Side-chain substitutions in a minibinder against a Calditrichota DUF4258 protein

The starting design is a 75-residue minibinder directed at a DUF4258 domain-containing protein from Calditrichota. All structures and binding effects described here are computed, and none has been measured in a laboratory.

Target sequence, possibly one domain of the protein: MTHTTLSRHAQQRTGDRGISRVMIDAALAFGQKQRSDGSLYYIMTRRAVRDMLRVFQPDNPDRYRGLVVVCSPDKRTVITCFKNDNWTRKIRHKR

Starting design: QPPVSEEEARKAFEELLKKDPYLAFRVAKFVVLQFESNPSPGATLPVNYLGKNPVIARALAGYFREKAEELEALQ

The predicted pose of the binder on its target:
């Protein structure tokens, strides 16, 4: 398994948006994987969080719901991350 | 209480692997990602099977890397 690095943009997002590296790693491991626009999306759906909670009990599990982590296609770089208040089922085409 | 020994953590993971290989793979991946992202000895392990001893967790990271690679190759 290749070591996964946070991009400079993703590092700024973790500081600004209260997203920890533990949360990012949880999304990469437990998140629902979807491919969109040449990137890989890892989405912490309700089911993904439920599966996570069977083996990992963080202090504030509600913070994991709706987390989206976007990776490069080779899985080596986290491009960005964000919390999805209204994004749950949509991957938008970018033009 | 979480397991306090490497052997207890390994046994718990092997039991999970027998019962739910898909979840076991995700646990192995999570453990590897955590140690690659945060190698500091003080980090608390996030899974029920590994305990909070960073020396034990580091010793098991190689084991979990090997298991994740084996399970990925079967898919």
């Amino acid at each position: 398994m290749t070591h996964t690095t946070l991009s400079r943009h993703a590092q700024q997002r973790t500081g600004d948006r209260g997203i920890s590296r533990v949360m990012i790693d949880a999304a990469l491991a437990f998140g629902q994987k979807q491919r969109s626009d040449g990137s890989l999306y890892y989405i912490m759906t309700r089911r993904a969080v439920r599966d996570m909670l069977r083996v990992f009990q963080p202090d504030n599990p509600d913070r994991y719901r709706g987390l989206v982590v976007v990776c490069s296609p080779d899985k080596r770089t986290v491009i960005t991350c964000f919390k999805n208040d209204n994004w749950t089922r949509k991957i938008r085409h970018k033009r | 209480q979480p397991p306090v020994s490497e052997e207890e953590a390994r046994k718990a993971f092997e039991e999970l692997l027998k019962k739910d290989p898909y979840l076991a793979f995700r646990v192995a991946k999570f453990v590897v990602l955590q140690f690659e992202s945060n190698p500091s000895p003080g980090a608390t392990l996030p899974v029920n099977y590994l305990g909070k001893n960073p020396v034990i967790a580091r010793a098991l990271a190689g084991y979990f890397r090997e298991k994740a690679e084996e399970l990925e190759a079967l898919q």

The binder lays its second helix across two helices of the target. L23 and V27 rest on target V55, F30 lies among target D25, A26, A29, F30 and F56, and L33 meets target D25 and L28. Around them, D20 forms a salt bridge with target R54, R26 and K29 hydrogen-bond to the target backbone, and Q34 and S37 to target D25. Residues belong to the binder unless marked as the target's, and the parent sequence is the best design at each point.

(1) Checked in silico, E69K makes no appreciable difference to binding. In the third helix, E69 only grazes target M1 and lysine finds no lasting partner, so charge here seems to matter little. The parent sequence stands.

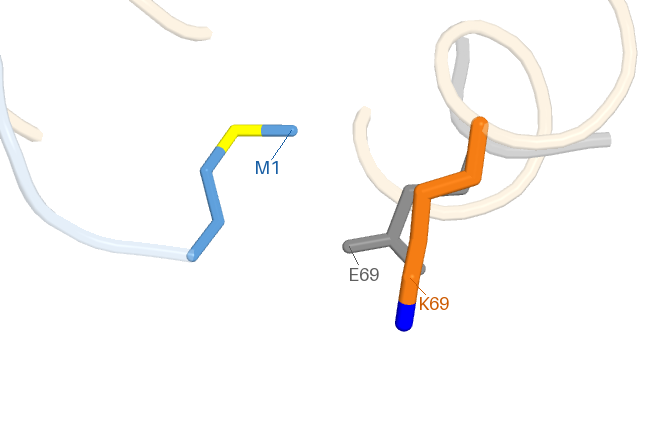
E69K near target M1, with the old side chain gray, the new orange and target residues blue, as in all close-ups. In every panel, a dashed line is a polar contact in that particular model; the text counts only contacts that most of the models share.

(2) For the L33Q, E36V design, predicted affinity falls sharply, and no reliable pose emerges. In the parent sequence, L33 lies against target D25 and L28, while E36 touches target H3 and bonds to it through the backbone. A polar amide may suit the leucine site poorly, and valine favors helices less than glutamate, but their effects cannot be separated.

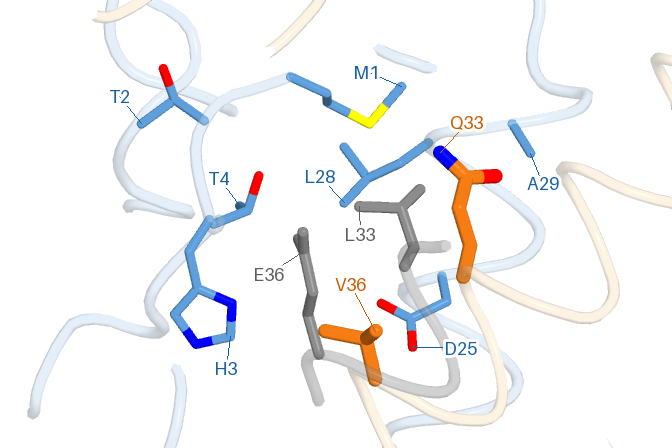
L33Q and E36V laid onto the parent pose, near target H3, D25 and L28.

(3) Per the model, L23Q probably lowers affinity greatly, and the binder cannot be placed with confidence. L23 covers target R54 and V55. Glutamine is of similar size but polar, which suggests that this patch needs a hydrophobic partner.

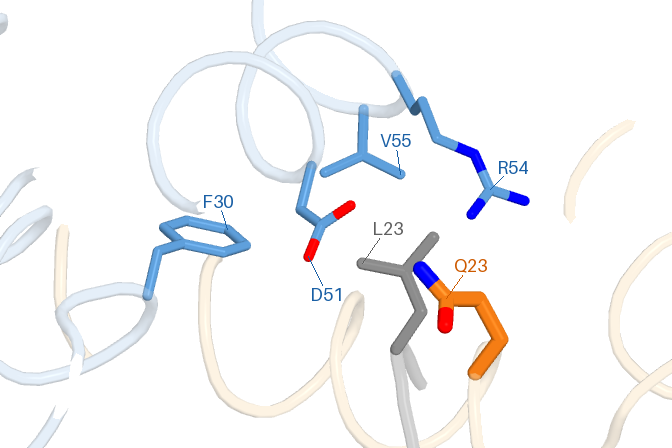
L23Q laid onto the parent pose, near target R54 and V55.

(4) Tested computationally, R26I, V32G and E36W together look like a large loss, with no dependable pose. Isoleucine cannot reproduce the hydrogen bond from R26 to the backbone of target A29. Glycine may loosen the helix at V32, which has no stable target contact, and tryptophan adds bulk beside target H3. Any of these could contribute.

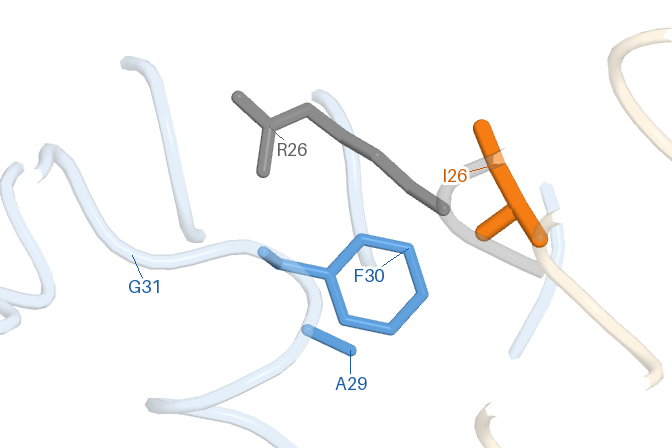
R26I laid onto the parent pose, near target A29, F30 and G31.

(5) With D20N and P46V, expected affinity falls. Both lie in loops. Neutral asparagine gives up the salt bridge and only brushes target R54, while valine loses the contact that proline makes with target F56. R26 also stops resting on target A29.

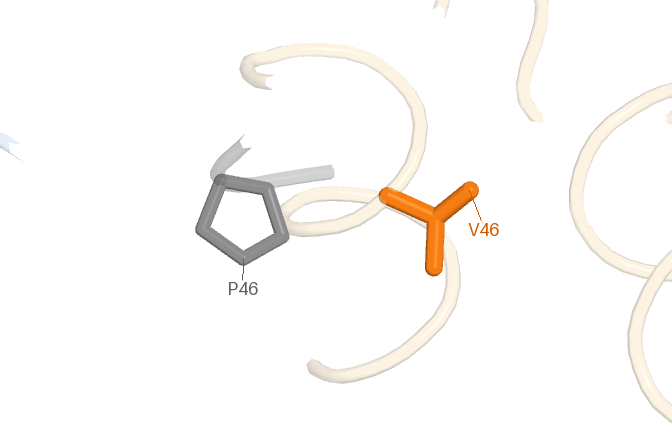
P46V with the old binder laid onto the new pose, and no target residue close enough to draw.

(6) The model indicates that D20I, S37T and P46N weaken binding severely, and it offers no trustworthy arrangement. Isoleucine cannot pair with target R54, asparagine replaces the ring beside target F56, and branched threonine may disturb the helix where S37 bonds to target D25. The parent sequence is still the starting design.

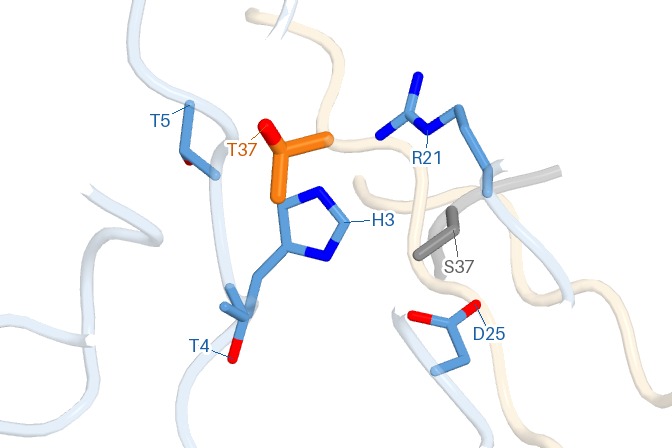
S37T laid onto the parent pose, near target R21 and D25.

(7) In silico, V47I with A68Y appears to improve binding. V47 skims target F56, and the longer isoleucine lightly reaches target V55 too. Tyrosine brings position 68, in the third helix, just within reach of target M1, and N48 gains a hydrogen bond to the backbone of target V55. A better-seated loop may be responsible, though neither substitution is isolated. Both enter the parent sequence.

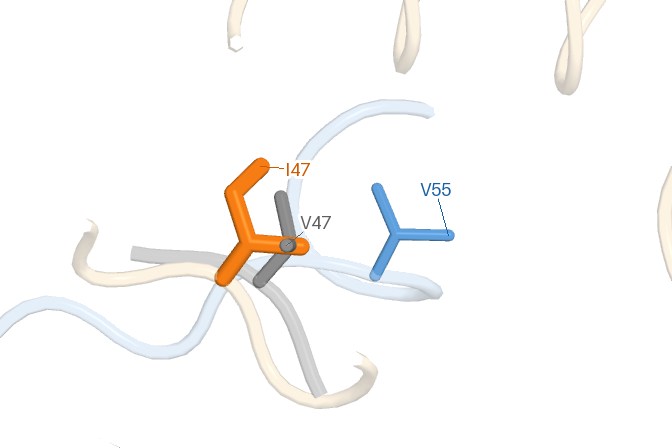
V47I beside target V55.

(8) For E36T, predicted affinity drops. Threonine adds target T2 to the contact with target H3, but the hydrogen bonds from S37 to target D25 and from N48 to target V55 disappear. The local gain seems not to repay those losses.

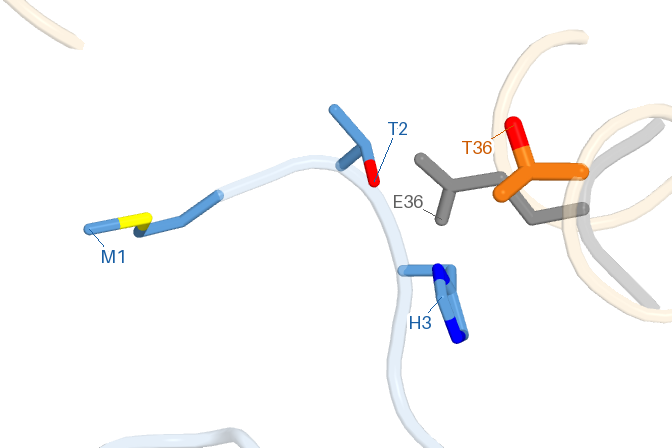
E36T beside target M1, T2 and H3.

(9) According to the model, R26E, L33Q and E36D probably reduce affinity greatly. The binder adopts a different pose, in which E26 lacks the backbone bond to target A29 and Q33 leaves target D25 and L28. D36 forms a salt bridge with target R54, but this reflects displacement from the original fit.

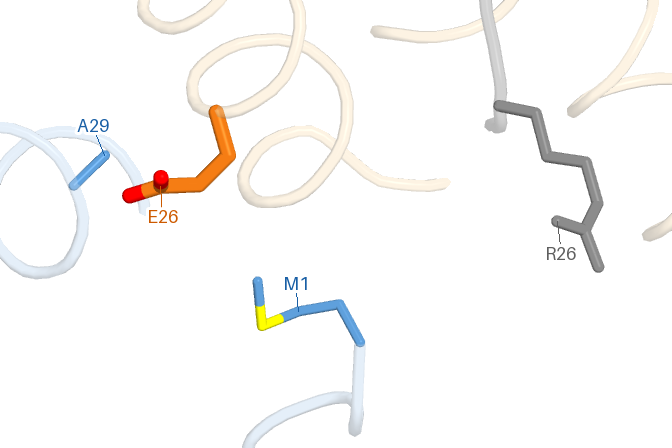
R26E near target M1 and A29, with the old binder laid onto the new pose.

(10) Assessed computationally, E36L looks detrimental. Leucine touches target H3 as glutamate does, yet N48 and Y49 lose their hold on target V55. A hydrophobic side chain brings no evident benefit here, and the local contacts do not explain the distant losses.

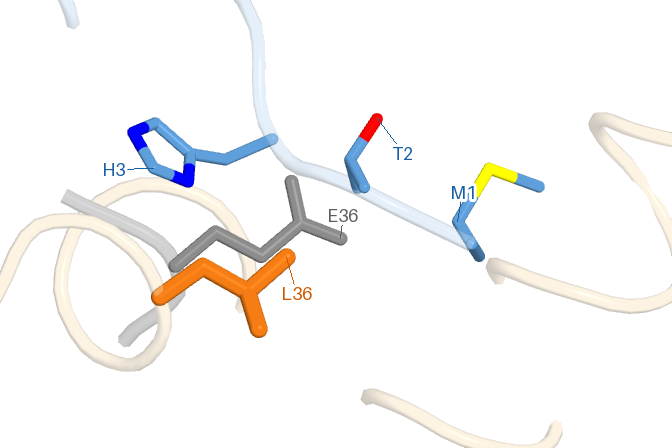
E36L beside target M1, T2 and H3.

(11) For E36A, Y49D and Y68Q, computed affinity falls steeply. Alanine only grazes target T2 and H3, and glutamine loses the slight contact with target M1. Aspartate abandons target V55, as does the neighboring N48, although V27 gains target F30. Putting a charge in place of an aromatic ring beside a valine is one plausible cause.

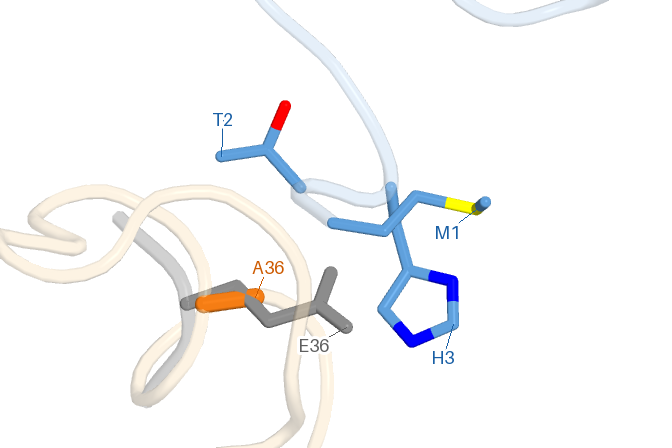
E36A beside target M1, T2 and H3.

(12) Per the model, L50G probably raises affinity. Neither residue at this loop position holds a target contact, and the design even loses those of E36 with target H3 and N48 with target V55. The contacts leave the gain unexplained, though glycine may relieve strain in the loop. G50 is carried forward.

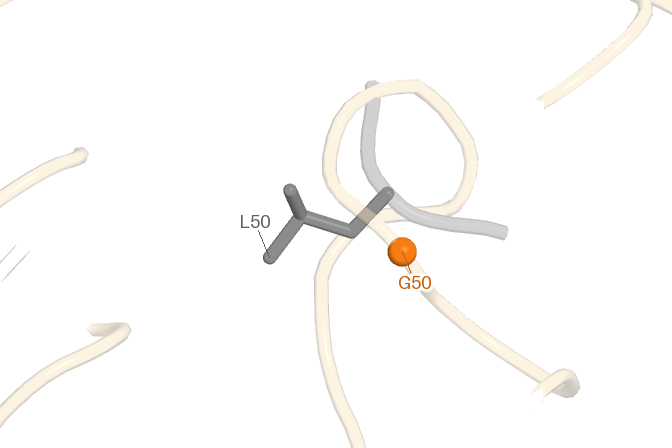
L50G, with no target residue close enough to draw.

(13) Checked in silico, Q34F, E36D and Y63L together bind less well. F34 keeps the contact with target V22 but cannot hydrogen-bond to target D25, and D36 remains loosely placed near the target's N-terminus. New contacts form from F30 to target V22, L45 to target F56 and P46 to target Q57. Position 63 has no steady target contact, so any cost there is presumably to the binder's fold.

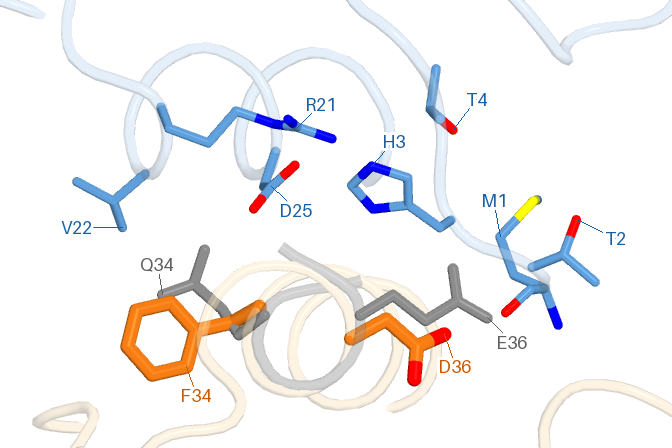
E36D and Q34F near target T2, H3, V22 and D25.

(14) For R26S with Y63L, predicted affinity declines steeply. Serine retains the backbone bond to target A29 and the contact with target F30, but no longer lies against target A29. The long arginine side chain may matter as surface cover, although Y63L, again away from the target, could share the cost.

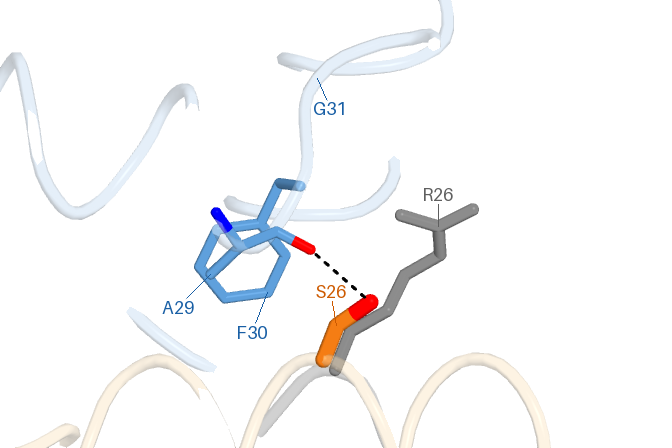
R26S beside target A29, F30 and G31.

(15) The model suggests that L33A greatly weakens binding. Alanine still touches target D25 but falls short of target L28. New contacts from R26 to target F30 and I47 to target F56 do not compensate. As a single substitution, this points to the hydrophobic reach of leucine as essential.

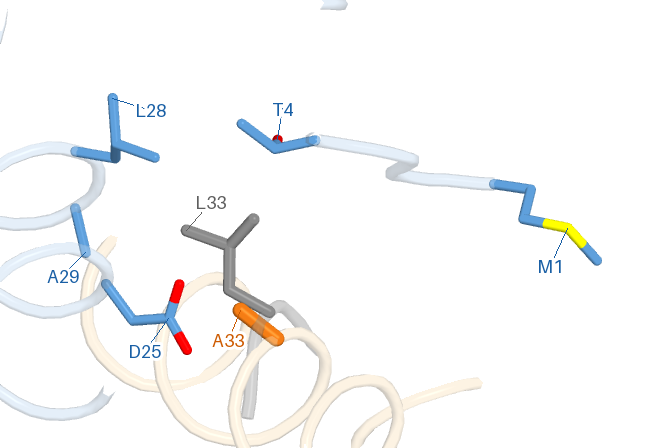
L33A near target D25 and L28.

(16) In silico, L33T with P46E also looks like a large loss. Threonine, like alanine, keeps target D25 and loses target L28, while charged glutamate only skims the ring of target F56. Both substitutions reduce nonpolar contact, and the parent sequence is retained.

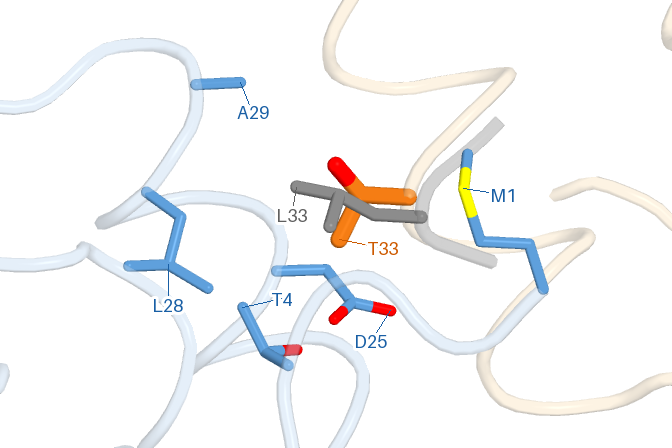
L33T near target D25 and L28.

(17) For E36D alone, expected affinity stays about level. Glutamate brushes the target's first four residues, whereas the shorter aspartate settles against target T2 and hydrogen-bonds to it. The new bond brings no clear benefit, and the parent sequence keeps E36.

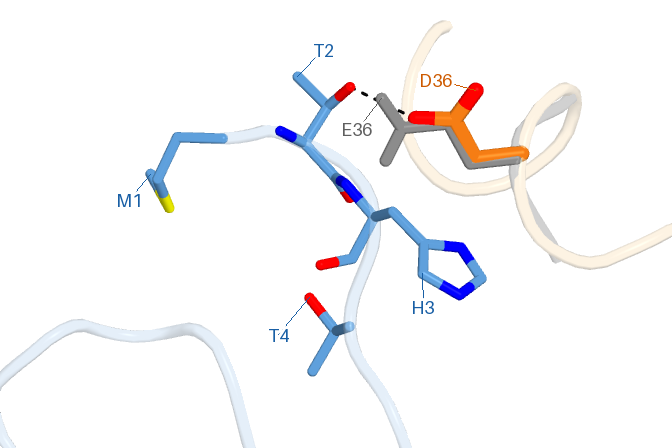
E36D beside target M1, T2, H3 and T4.

(18) Per the model, L23R, K29N and F30W probably lower affinity drastically, leaving no credible pose. All three lie on the second helix. Arginine puts a positive charge beside target R54, asparagine may be too short for the bond to the backbone of target L28, and tryptophan may overfill the phenylalanine site. Their separate costs are unknown.

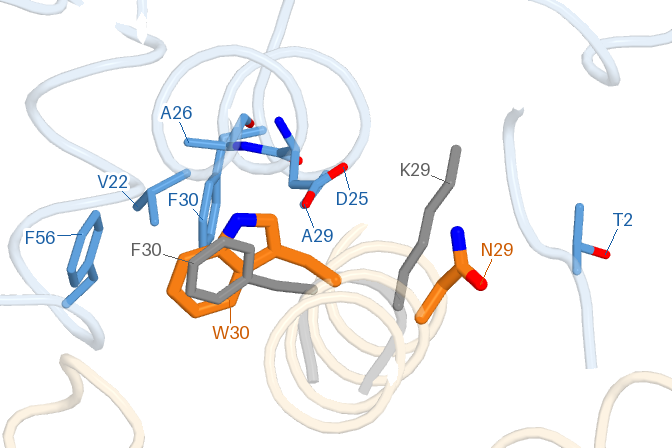
F30W and K29N near target A26, A29, F30 and F56.

(19) Tested computationally, K18A, Q34F and E36D appear to strengthen binding. F34 rests on target V22 without the former bond to target D25, and D36 bonds to target T2. L45 gains target F56, and P46 meets target Q57, forming a backbone hydrogen bond. Position 18, in the first helix, has no lasting target contact. Since design 13 differs only in having K18 and L63, keeping Y63, introducing A18, or both seem to account for the contrast. All three substitutions are kept.

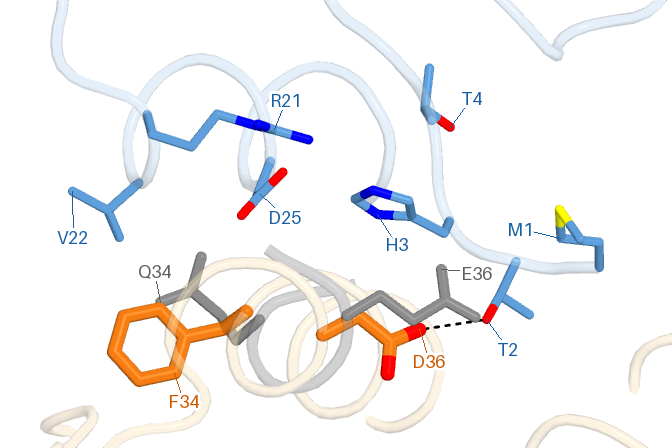
E36D and Q34F near target T2, R21, V22 and D25.

Design 19 is the best overall. It carries K18A, Q34F, E36D, V47I, L50G and A68Y, has a confidently modelled interface, and is predicted to bind far better than the starting design.

Final sequence: QPPVSEEEARKAFEELLAKDPYLAFRVAKFVVLFFDSNPSPGATLPINYGGKNPVIARALAGYFREKYEELEALQ

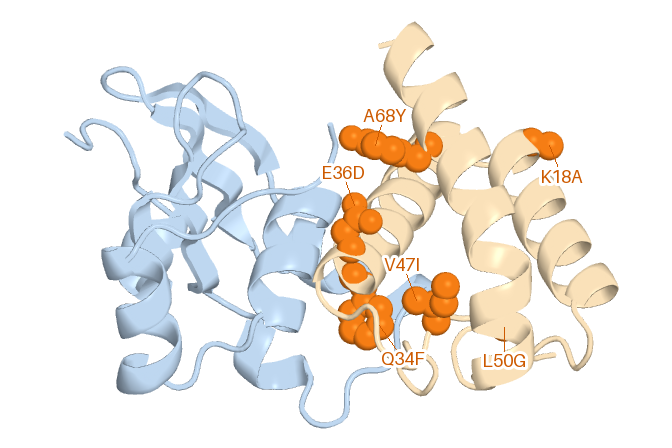
The final complex, with the target pale blue, the binder pale orange and side chains that differ from the start as orange spheres.

For this target, the predictions favor a helix with a hydrophobic face. The clearest requirements are leucine at 23, against target V55, and at 33, reaching target L28. They also favor retaining F30 at the center, R26 and K29 as donors to the target backbone, D20 opposite target R54 and S37 beside target D25, although these are only changed in combination. The adjoining loop does best with L45, P46, I47 and Y49 covering target V55 and F56, and with glycine at 50. Position 36 fares best with an acidic side chain, and position 34 can accept an aromatic ring against target V22. The changes to avoid are polar residues at 23, short or polar ones at 33, threonine or leucine at 36 and, less certainly, acidic residues at 46 or 49 and the loss of Y63.